A binder for this site on a bacterial flavodoxin-like domain-containing protein faces mixed chemistry: an exposed hydrophobic helix face lies between a lysine-rich stretch and loops full of polar side chains and backbone groups. Covering the greasy part also means taking water away from its polar neighbours.

The target sequence was: MKAAVVYYSRSGVTKKIAEKVQAKFNADMIFVEPEKAYKSFPGAIIRVIREKKGKKIPAPKEAPADFSAYDTVFIGFPVWAATIPDFLQEYIRQADLAGKRVIPFATAGNNGRDESLAALKALLPDSEITDYFYTSMVEKADADAWLEGIRE

The starting nanobody (VHH) was: DVQLVESGGGLVQPGGSLRLSCAYSGSIVPFTDMDWYRQAPGKERELVAGIRHDLRTFADSTNYADSVKGRFTISRDSAKNTVYLQMNSLKPEDTAVYYCNARFSFDTRRLSYWGQGTQVTVSS

Predicted starting complex, target first:
């Protein structure tokens, strides 16, 4: 497998899982940042609510990488307001992932599992989305078992 | 100081109807997940109906326990910060304390609040 990990992590929780993916598959790491960084609580929540109600789509800091060399793309994110962070959705929308295998992993409080997968399917109608990993208990999550179940 | 207050419970004959309300206040975040649960004496609390709200599209989606599909309807009124449970064709097995739950998550931060419950009794 030729793999990349596209991920965002505000507090480092999602990053821990992204690092396990890198170690397992020798994946290239692509950290996606918003153009304007989100602050700590509660400022981050207030800004996200304002962006959604104002229908403002926050931009990613950089244009998507060239994914032509990869057959597999892992996408890692925290769940924000029951879905994928809007700037990361914008990054994915601009990226050319048609024909790729996409393996999502999400870290959450306790919601947004199905909504996040639906958002990815809508963004990526021509990608094969498989092996979705969702956890609301990162310290107890068995990410190693998940990774062992993924076909190279 | 988030508060959830259920109301609308009471005694009703089989086949009757009730409308439960859950009003919430004191929150600076909009709840994206609101559920009705119920607990009958000697039983575990069970999910009855849920409503999910998309903050960007304002669309709602709903889900129901099999035992109440076609009889119960969950809805919300954003202007009143209220979620409703319309209960039609009530049966004695619907007798329980009904609880409202409201949730919002951001990263691993979990905000989850419960009301005190409202009694529904279906009896002839």
């Amino acid at each position: 497998m030729k793999a990349a990990v596209v991920y965002y992590s505000r507090s480092g929780v999602t990053k821990k899982i992204a690092e396990k993916v890198q170690a397992k598959f020798n994946a290239d790491m692509i950290f996606v940042e918003p153009e304007k960084a989100y602050k700590s609580f509660p400022g981050a929540i207030i800004r996200v609510i304002r962006e959604k109600k104002g229908k403002k789509i926050p931009a990613p800091k950089e244009a998507p990488a060239d994914f032509s060399a990869y057959d597999t793309v892992f996408i890692g994110f925290p769940v924000w307001a029951a879905t994928i962070p809007d700037f990361l959705q914008e990054y994915i929308r601009q990226a050319d992932l048609a024909g790729k295998r996409v393996i999502p992993f999400a870290t959450a409080g306790n919601n947004g599992r199905d909504e996040s997968l639906a958002a990815l399917k809508a963004l990526l109608p021509d990608s094969e989305i498989t092996d979705y990993f969702y956890t609301s208990m990162v310290e107890k999550a068995d990410a190693d078992a998940w990774l062992e179940g993924i076909r190279e | 100081d988030v508060q959830l207050v259920e109301s609308g419970g009471g005694l009703v004959q089989p086949g009757g109807s009730l409308r439960l309300s859950c009003a919430y206040s004191g929150s600076i975040v909009p709840f994206t997940d609101m559920d009705w649960y119920r607990q009958a004496p000697g039983k575990e609390r069970e999910l009855v109906a849920g409503i999910r709200h998309d903050l960007r599209t304002f669309a709602d989606s709903t889900n129901y326990a099999d035992s109440v599909k076609g009889r119960f309807t969950i809805s919300r009124d954003s202007a009143k910060n209220t979620v409703y449970l319309q209960m039609n064709s009530l049966k004695p097995e619907d007798t329980a304390v009904y609880y409202c739950n409201a949730r919002f998550s951001f990263d691993t931060r979990r905000l989850s609040y419960w009301g005190q419950g409202t009694q529904v009794t279906v009896s002839s």

Numbering runs sequentially along each chain and follows no antibody scheme. All structures and binding effects described here were computed, and none was measured.

Step 1 was Phe58→Asp in the binder's CDR2, where the phenyl ring only grazed target Lys53 and Lys55. The mutation was predicted to be beneficial, and this design became the running best. Asp58 formed a salt bridge with Lys55, and binder Arg56 gained a backbone hydrogen bond to the same lysine. A carboxylate probably suited this positive edge better than a loosely placed ring.

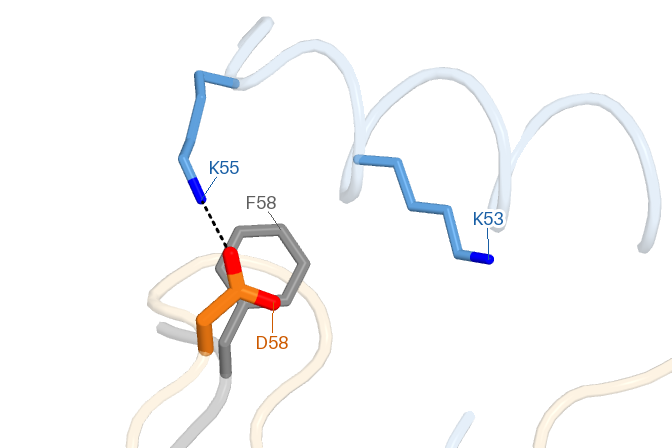
Phe58→Asp, with the old side chain in gray, the new one in orange, and target Lys53 and Lys55 in blue. Each close-up shows one of several predicted models, with close polar atoms joined by dashes; the text counts only contacts that most of the models share.

Step 2, Arg110→Tyr, changed a CDR3 residue that lay against target Gly109 and Asn110 and hydrogen-bonded to the backbones of Gly109 and Ser136. The predicted effect was neutral, so the running best stood. Tyrosine kept the packing and hydrogen-bonded to Asn110 instead, apparently an even trade in this background.

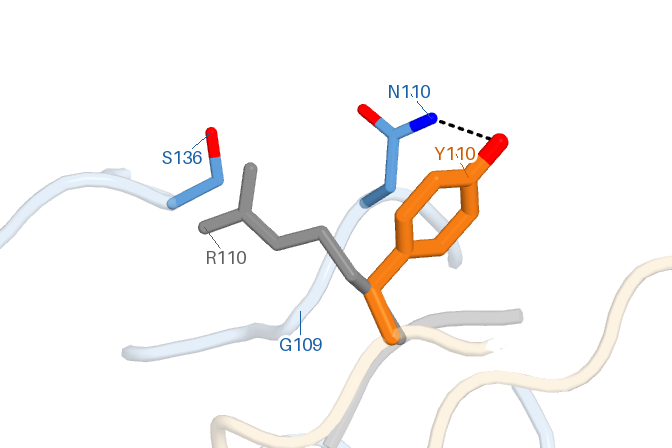
Arg110→Tyr beside target Gly109, Asn110 and Ser136.

Step 3 combined Leu55→Tyr + Arg103→Asp. The leucine rested against target Lys52, and the arginine hydrogen-bonded to the backbone of target Asn110. The variant was far less likely to bind, by the model, and was dropped. It could not be placed reliably on the target. Extra bulk or the loss of a hydrogen-bond donor might have been responsible, but neither mutation was tested alone.

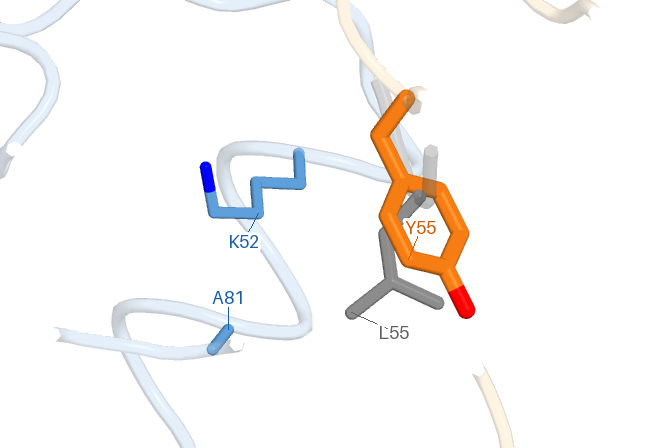
Leu55→Tyr laid onto the earlier design's pose, near target Lys52 and Ala81.

Step 4 was Phe104→Ile + Ser105→Asp in CDR3. Phe104 contacted target Ile45 and Ala81, while Ser105 paired with the Ala81 backbone, touched target Gly109 and hydrogen-bonded to Asn111. The pair was predicted to be neutral and was not kept. The binder shifted, leaving Ile104 just brushing target Ile45 and Ile49, and Asp105 against Asn110 and Asn111. Binder Val29 moved from target Ile49 to Pro42 and Ile45, and binder Leu55 reached Ile49, while binder Thr32 and Asp33 lost their hydrogen bonds to Asn111. The new packing may have offset the losses.

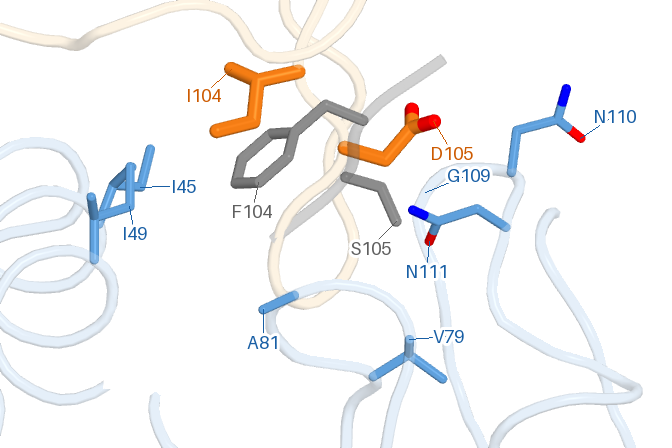
Phe104→Ile + Ser105→Asp among target Ile45, Ile49, Ala81, Asn110 and Asn111.

Step 5, Arg52→Trp + Ser112→Ala, altered residues in only marginal contact with target Glu115 and Asn110, respectively. It was predicted to be strongly deleterious and was set aside. No dependable binding geometry emerged, and such faint original contacts do not explain the size of the effect.

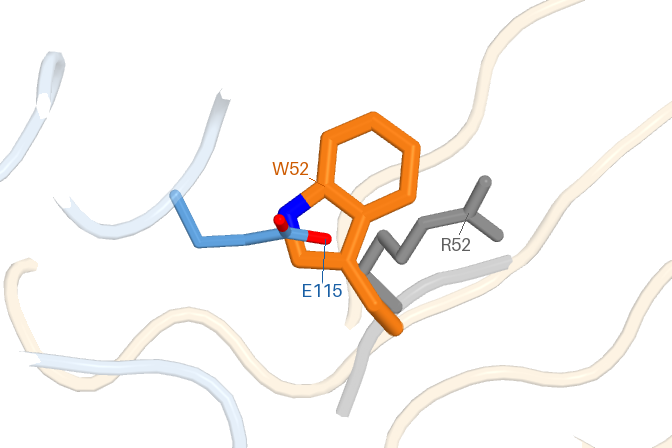
Arg52→Trp superimposed on the earlier design's pose, with target Glu115.

Step 6 paired Pro30→Gly + Arg56→Ser. Pro30, in CDR1, sat on target Ile49. Arg56 lay against target Ile57 and the like-charged Lys52, made backbone-mediated hydrogen bonds with Lys55 and Lys56, and formed a salt bridge with Asp86. The variant was predicted to bind much more weakly and was discarded. Its placement was uncertain. Serine cannot supply that salt bridge and glycine may have loosened CDR1, so either could have contributed.

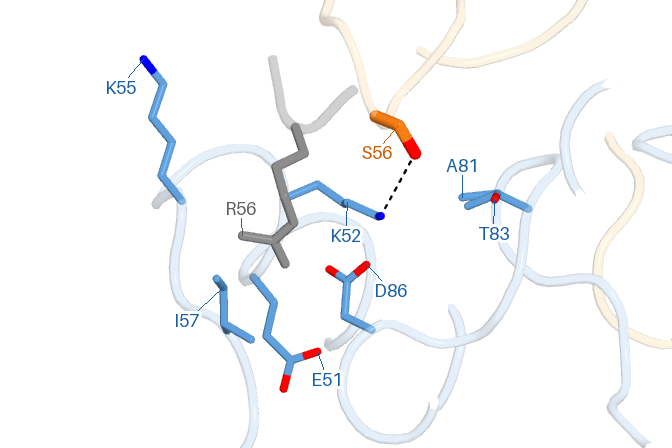
Arg56→Ser with target residues including Lys52, Lys55, Ile57 and Asp86.

Step 7, Ser105→Glu, returned to the serine lodged among target Ala81, Gly109 and Asn111. The modelled interface deteriorated, and serine stayed. Glutamate preserved the Ala81 backbone pairing and hydrogen-bonded to the backbones of target Asn110 and Asn111, but binder Thr32 lost its bond to Asn111 and binder Arg110 lost its bond to target Ser136. The longer side chain seems to have gained contacts at its neighbours' expense.

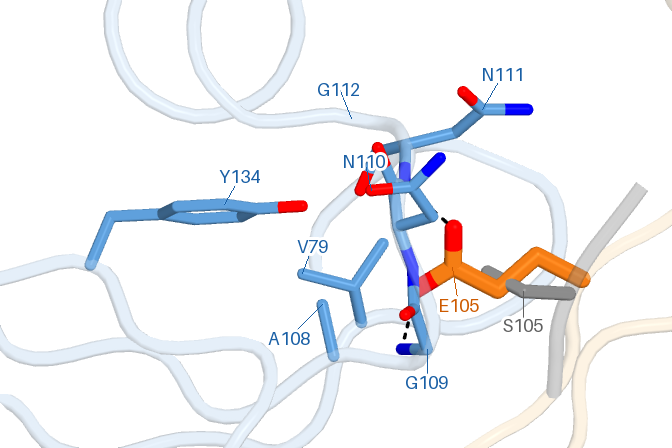
Ser105→Glu beside target Gly109, Asn110 and Asn111.

Step 8 made the single mutation Ser112→Gln, at a residue that scarcely reached target Asn110. By the model, this design was far less likely to bind, and it was not retained. No credible complex was obtained. The contacts offer no explanation, but a lightly touching position was evidently not free to vary.

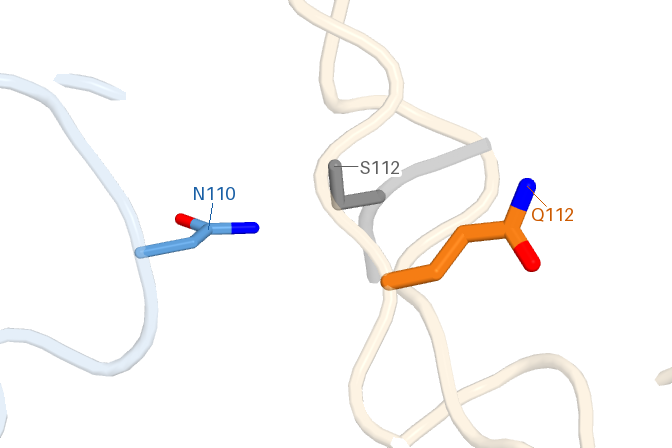
Ser112→Gln near target Asn110.

Step 9 was Asp107→Pro. This CDR3 aspartate formed a salt bridge with target Arg10, paired backbone to backbone with Val79 and Gly109, and both touched and hydrogen-bonded to Trp80. The mutation was predicted to be highly deleterious and was rejected. The binder found no well-defined position. Proline lacks both the carboxylate and a backbone NH, so it probably could not sustain this network.

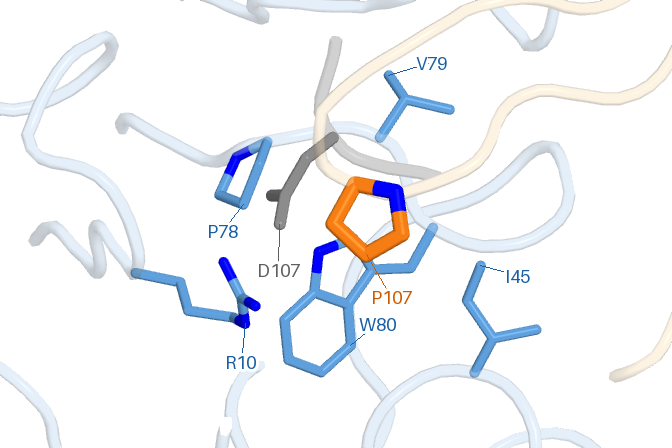
Asp107→Pro laid onto the earlier design's pose, with target Arg10, Val79 and Trp80.

Step 10 joined Phe106→Leu + Ser112→Arg. Phe106 nestled among target Arg10, Ala44, Ile45, Val48 and Trp80, whereas Ser112 skimmed Asn110. Much weaker binding was predicted, leaving the running best unchanged. The complex was too uncertain to interpret. Leucine may have underfilled the hydrophobic pocket, but step 8 showed that changing position 112 alone could be very costly.

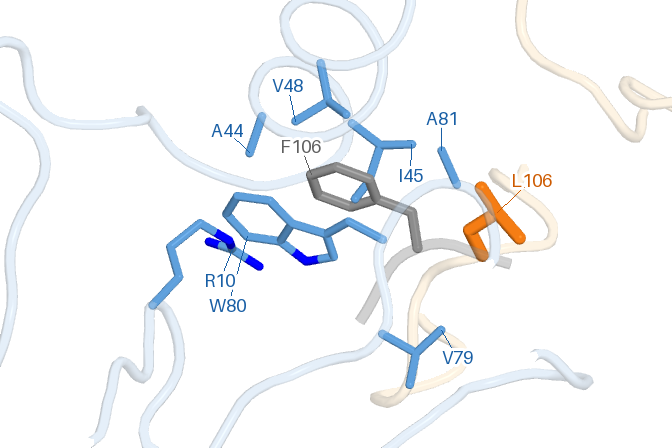
Phe106→Leu amid target Arg10, Ala44, Ile45, Val48 and Trp80.

Step 11, Arg56→Thr + Ser105→Leu, replaced the arginine paired with target Asp86 and the serine bonded to target Ala81 and Asn111. This combination was predicted to be severely deleterious and went no further. Without a trustworthy structure, the missing positive charge and a bulky nonpolar group beside a polar loop both remained plausible causes.

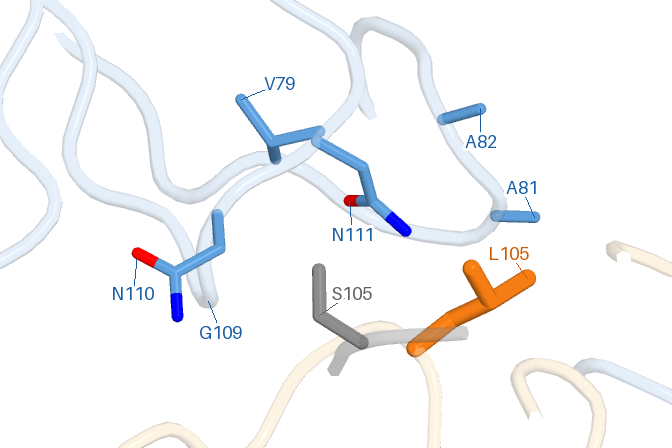
Ser105→Leu with target Ala81, Gly109, Asn110 and Asn111.

Step 12 tried Asp107→Leu, at the residue engaging target Arg10, Val79, Trp80 and Gly109. The model made binding far less likely, and aspartate stayed. Again no reliable placement emerged. Unlike proline, leucine keeps its backbone NH, so the two results together suggest that the carboxylate itself mattered.

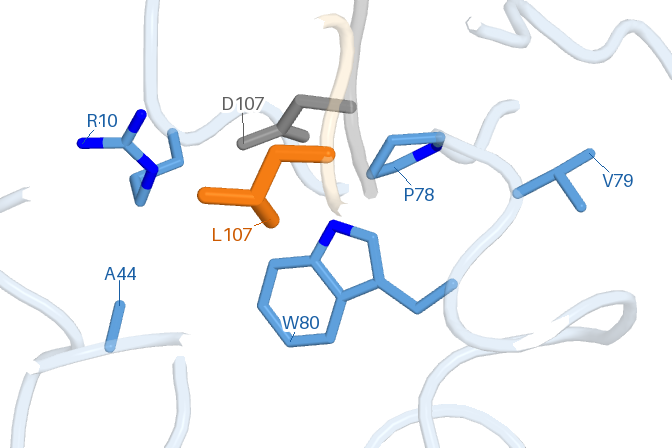
Asp107→Leu near target Arg10, Pro78, Val79 and Trp80.

Step 13 was Arg109→Val + Ser112→Asn. The arginine leaned on target Phe41, and the serine lay at the fringe of target Asn110. The modelled interface improved, and both mutations joined Asp58 in the running best. Val109 contacted target Ile45 as well as Phe41, while Asn112 remained peripheral. Binder Phe106 also reached Phe41, and binder Asp107 traded its backbone bond with target Gly109 for a hydrogen bond to Ser11 and contact with Pro78. A compact hydrophobic residue plausibly suited this greasy patch, although neither mutation can be credited separately.

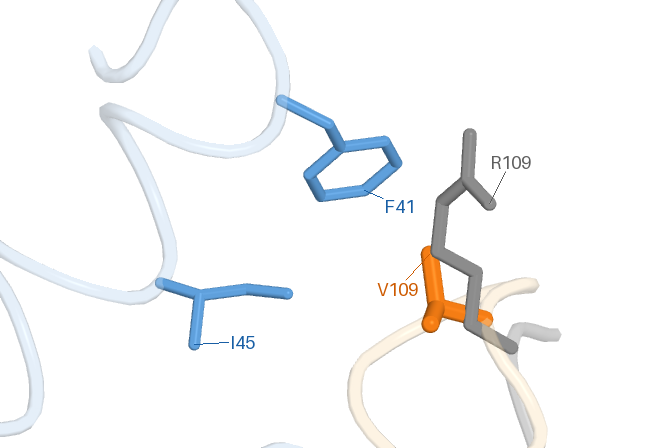
Arg109→Val beside target Phe41 and Ile45.

Step 14 repeated Arg110→Tyr on the new running best, where the arginine still bonded to the backbones of target Gly109 and Ser136. This time the variant was predicted to bind more weakly, and arginine was kept. Tyrosine again contacted target Gly109 and hydrogen-bonded to Asn110, but binder Thr32 lost its hydrogen bond to target Asn111 and binder Asp33 lost its packing there. These knock-on losses may explain the difference from step 2.

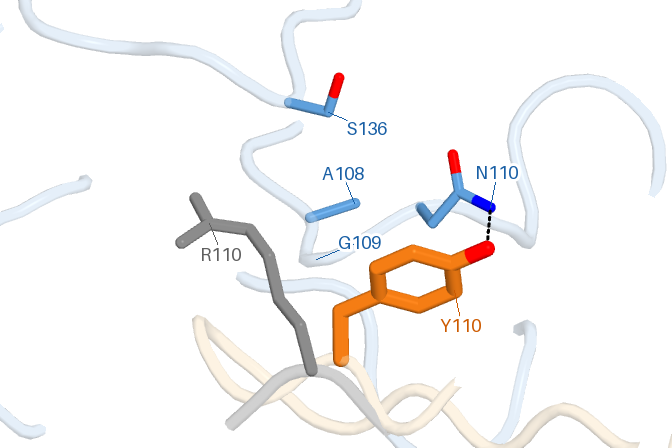
Arg110→Tyr with target Ala108, Gly109, Asn110 and Ser136.

Step 15, Phe104→Leu, replaced the ring resting on target Ile45 and Ala81. The modelled interface deteriorated sharply, and the mutation was not adopted. Leucine touched the same residues, so its own contacts do not explain the drop. Nearby, binder Val109 lost target Ile45, and binder Asp107 swapped target Ser11 back for Gly109. The ring may have helped position CDR3, although its loss was tolerated in the shifted pose of step 4.

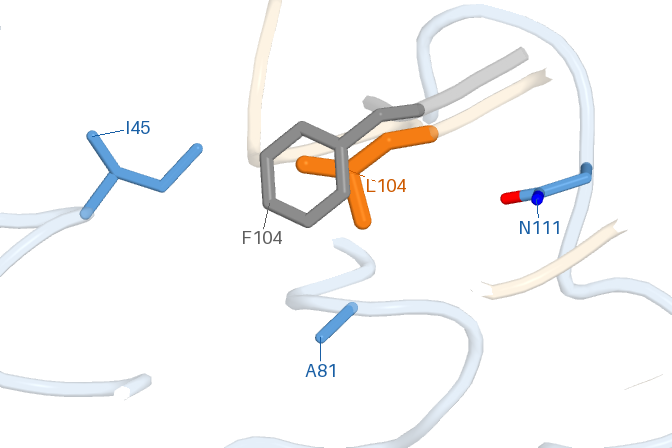
Phe104→Leu near target Ile45, Ala81 and Asn111.

The overall best design carried Phe58→Asp + Arg109→Val + Ser112→Asn. It was predicted to bind much more tightly than the starting nanobody, with moderate confidence in the modelled interface.

Its sequence was: DVQLVESGGGLVQPGGSLRLSCAYSGSIVPFTDMDWYRQAPGKERELVAGIRHDLRTDADSTNYADSVKGRFTISRDSAKNTVYLQMNSLKPEDTAVYYCNARFSFDTVRLNYWGQGTQVTVSS

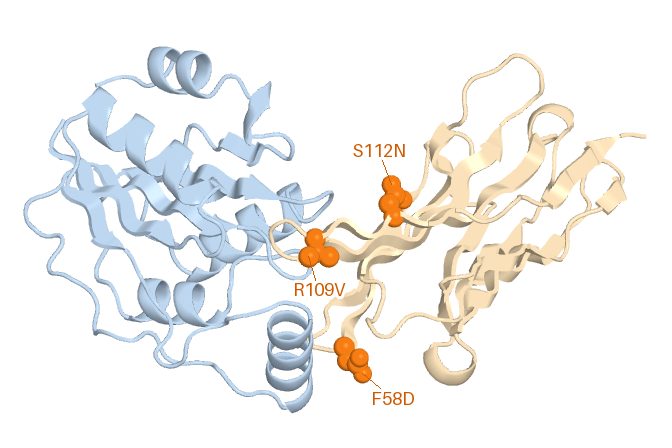
The whole final complex, with the target in pale blue, the binder in pale orange and the side chains that differ from the start as orange spheres.

For this target, the predictions favored an interface carried mainly by binder residues 104 to 107. They preferred aromatic Phe104 against target Ile45 and Ala81, small polar Ser105 beside the asparagine loop, and the Asp107 carboxylate facing target Arg10 and Trp80. Binder Phe106 in the hydrophobic pocket and Arg56 opposite target Asp86 also looked worth keeping, though both were changed only alongside other mutations. At the edges, the predictions favored Val109 together with Asn112, and an acid at binder position 58 near the lysines, although its salt bridge was not among the final contacts.

The predictions argued against proline or leucine at binder position 107, leucine at 104, long side chains at 105, glutamine at 112 and, in the final background, tyrosine at 110.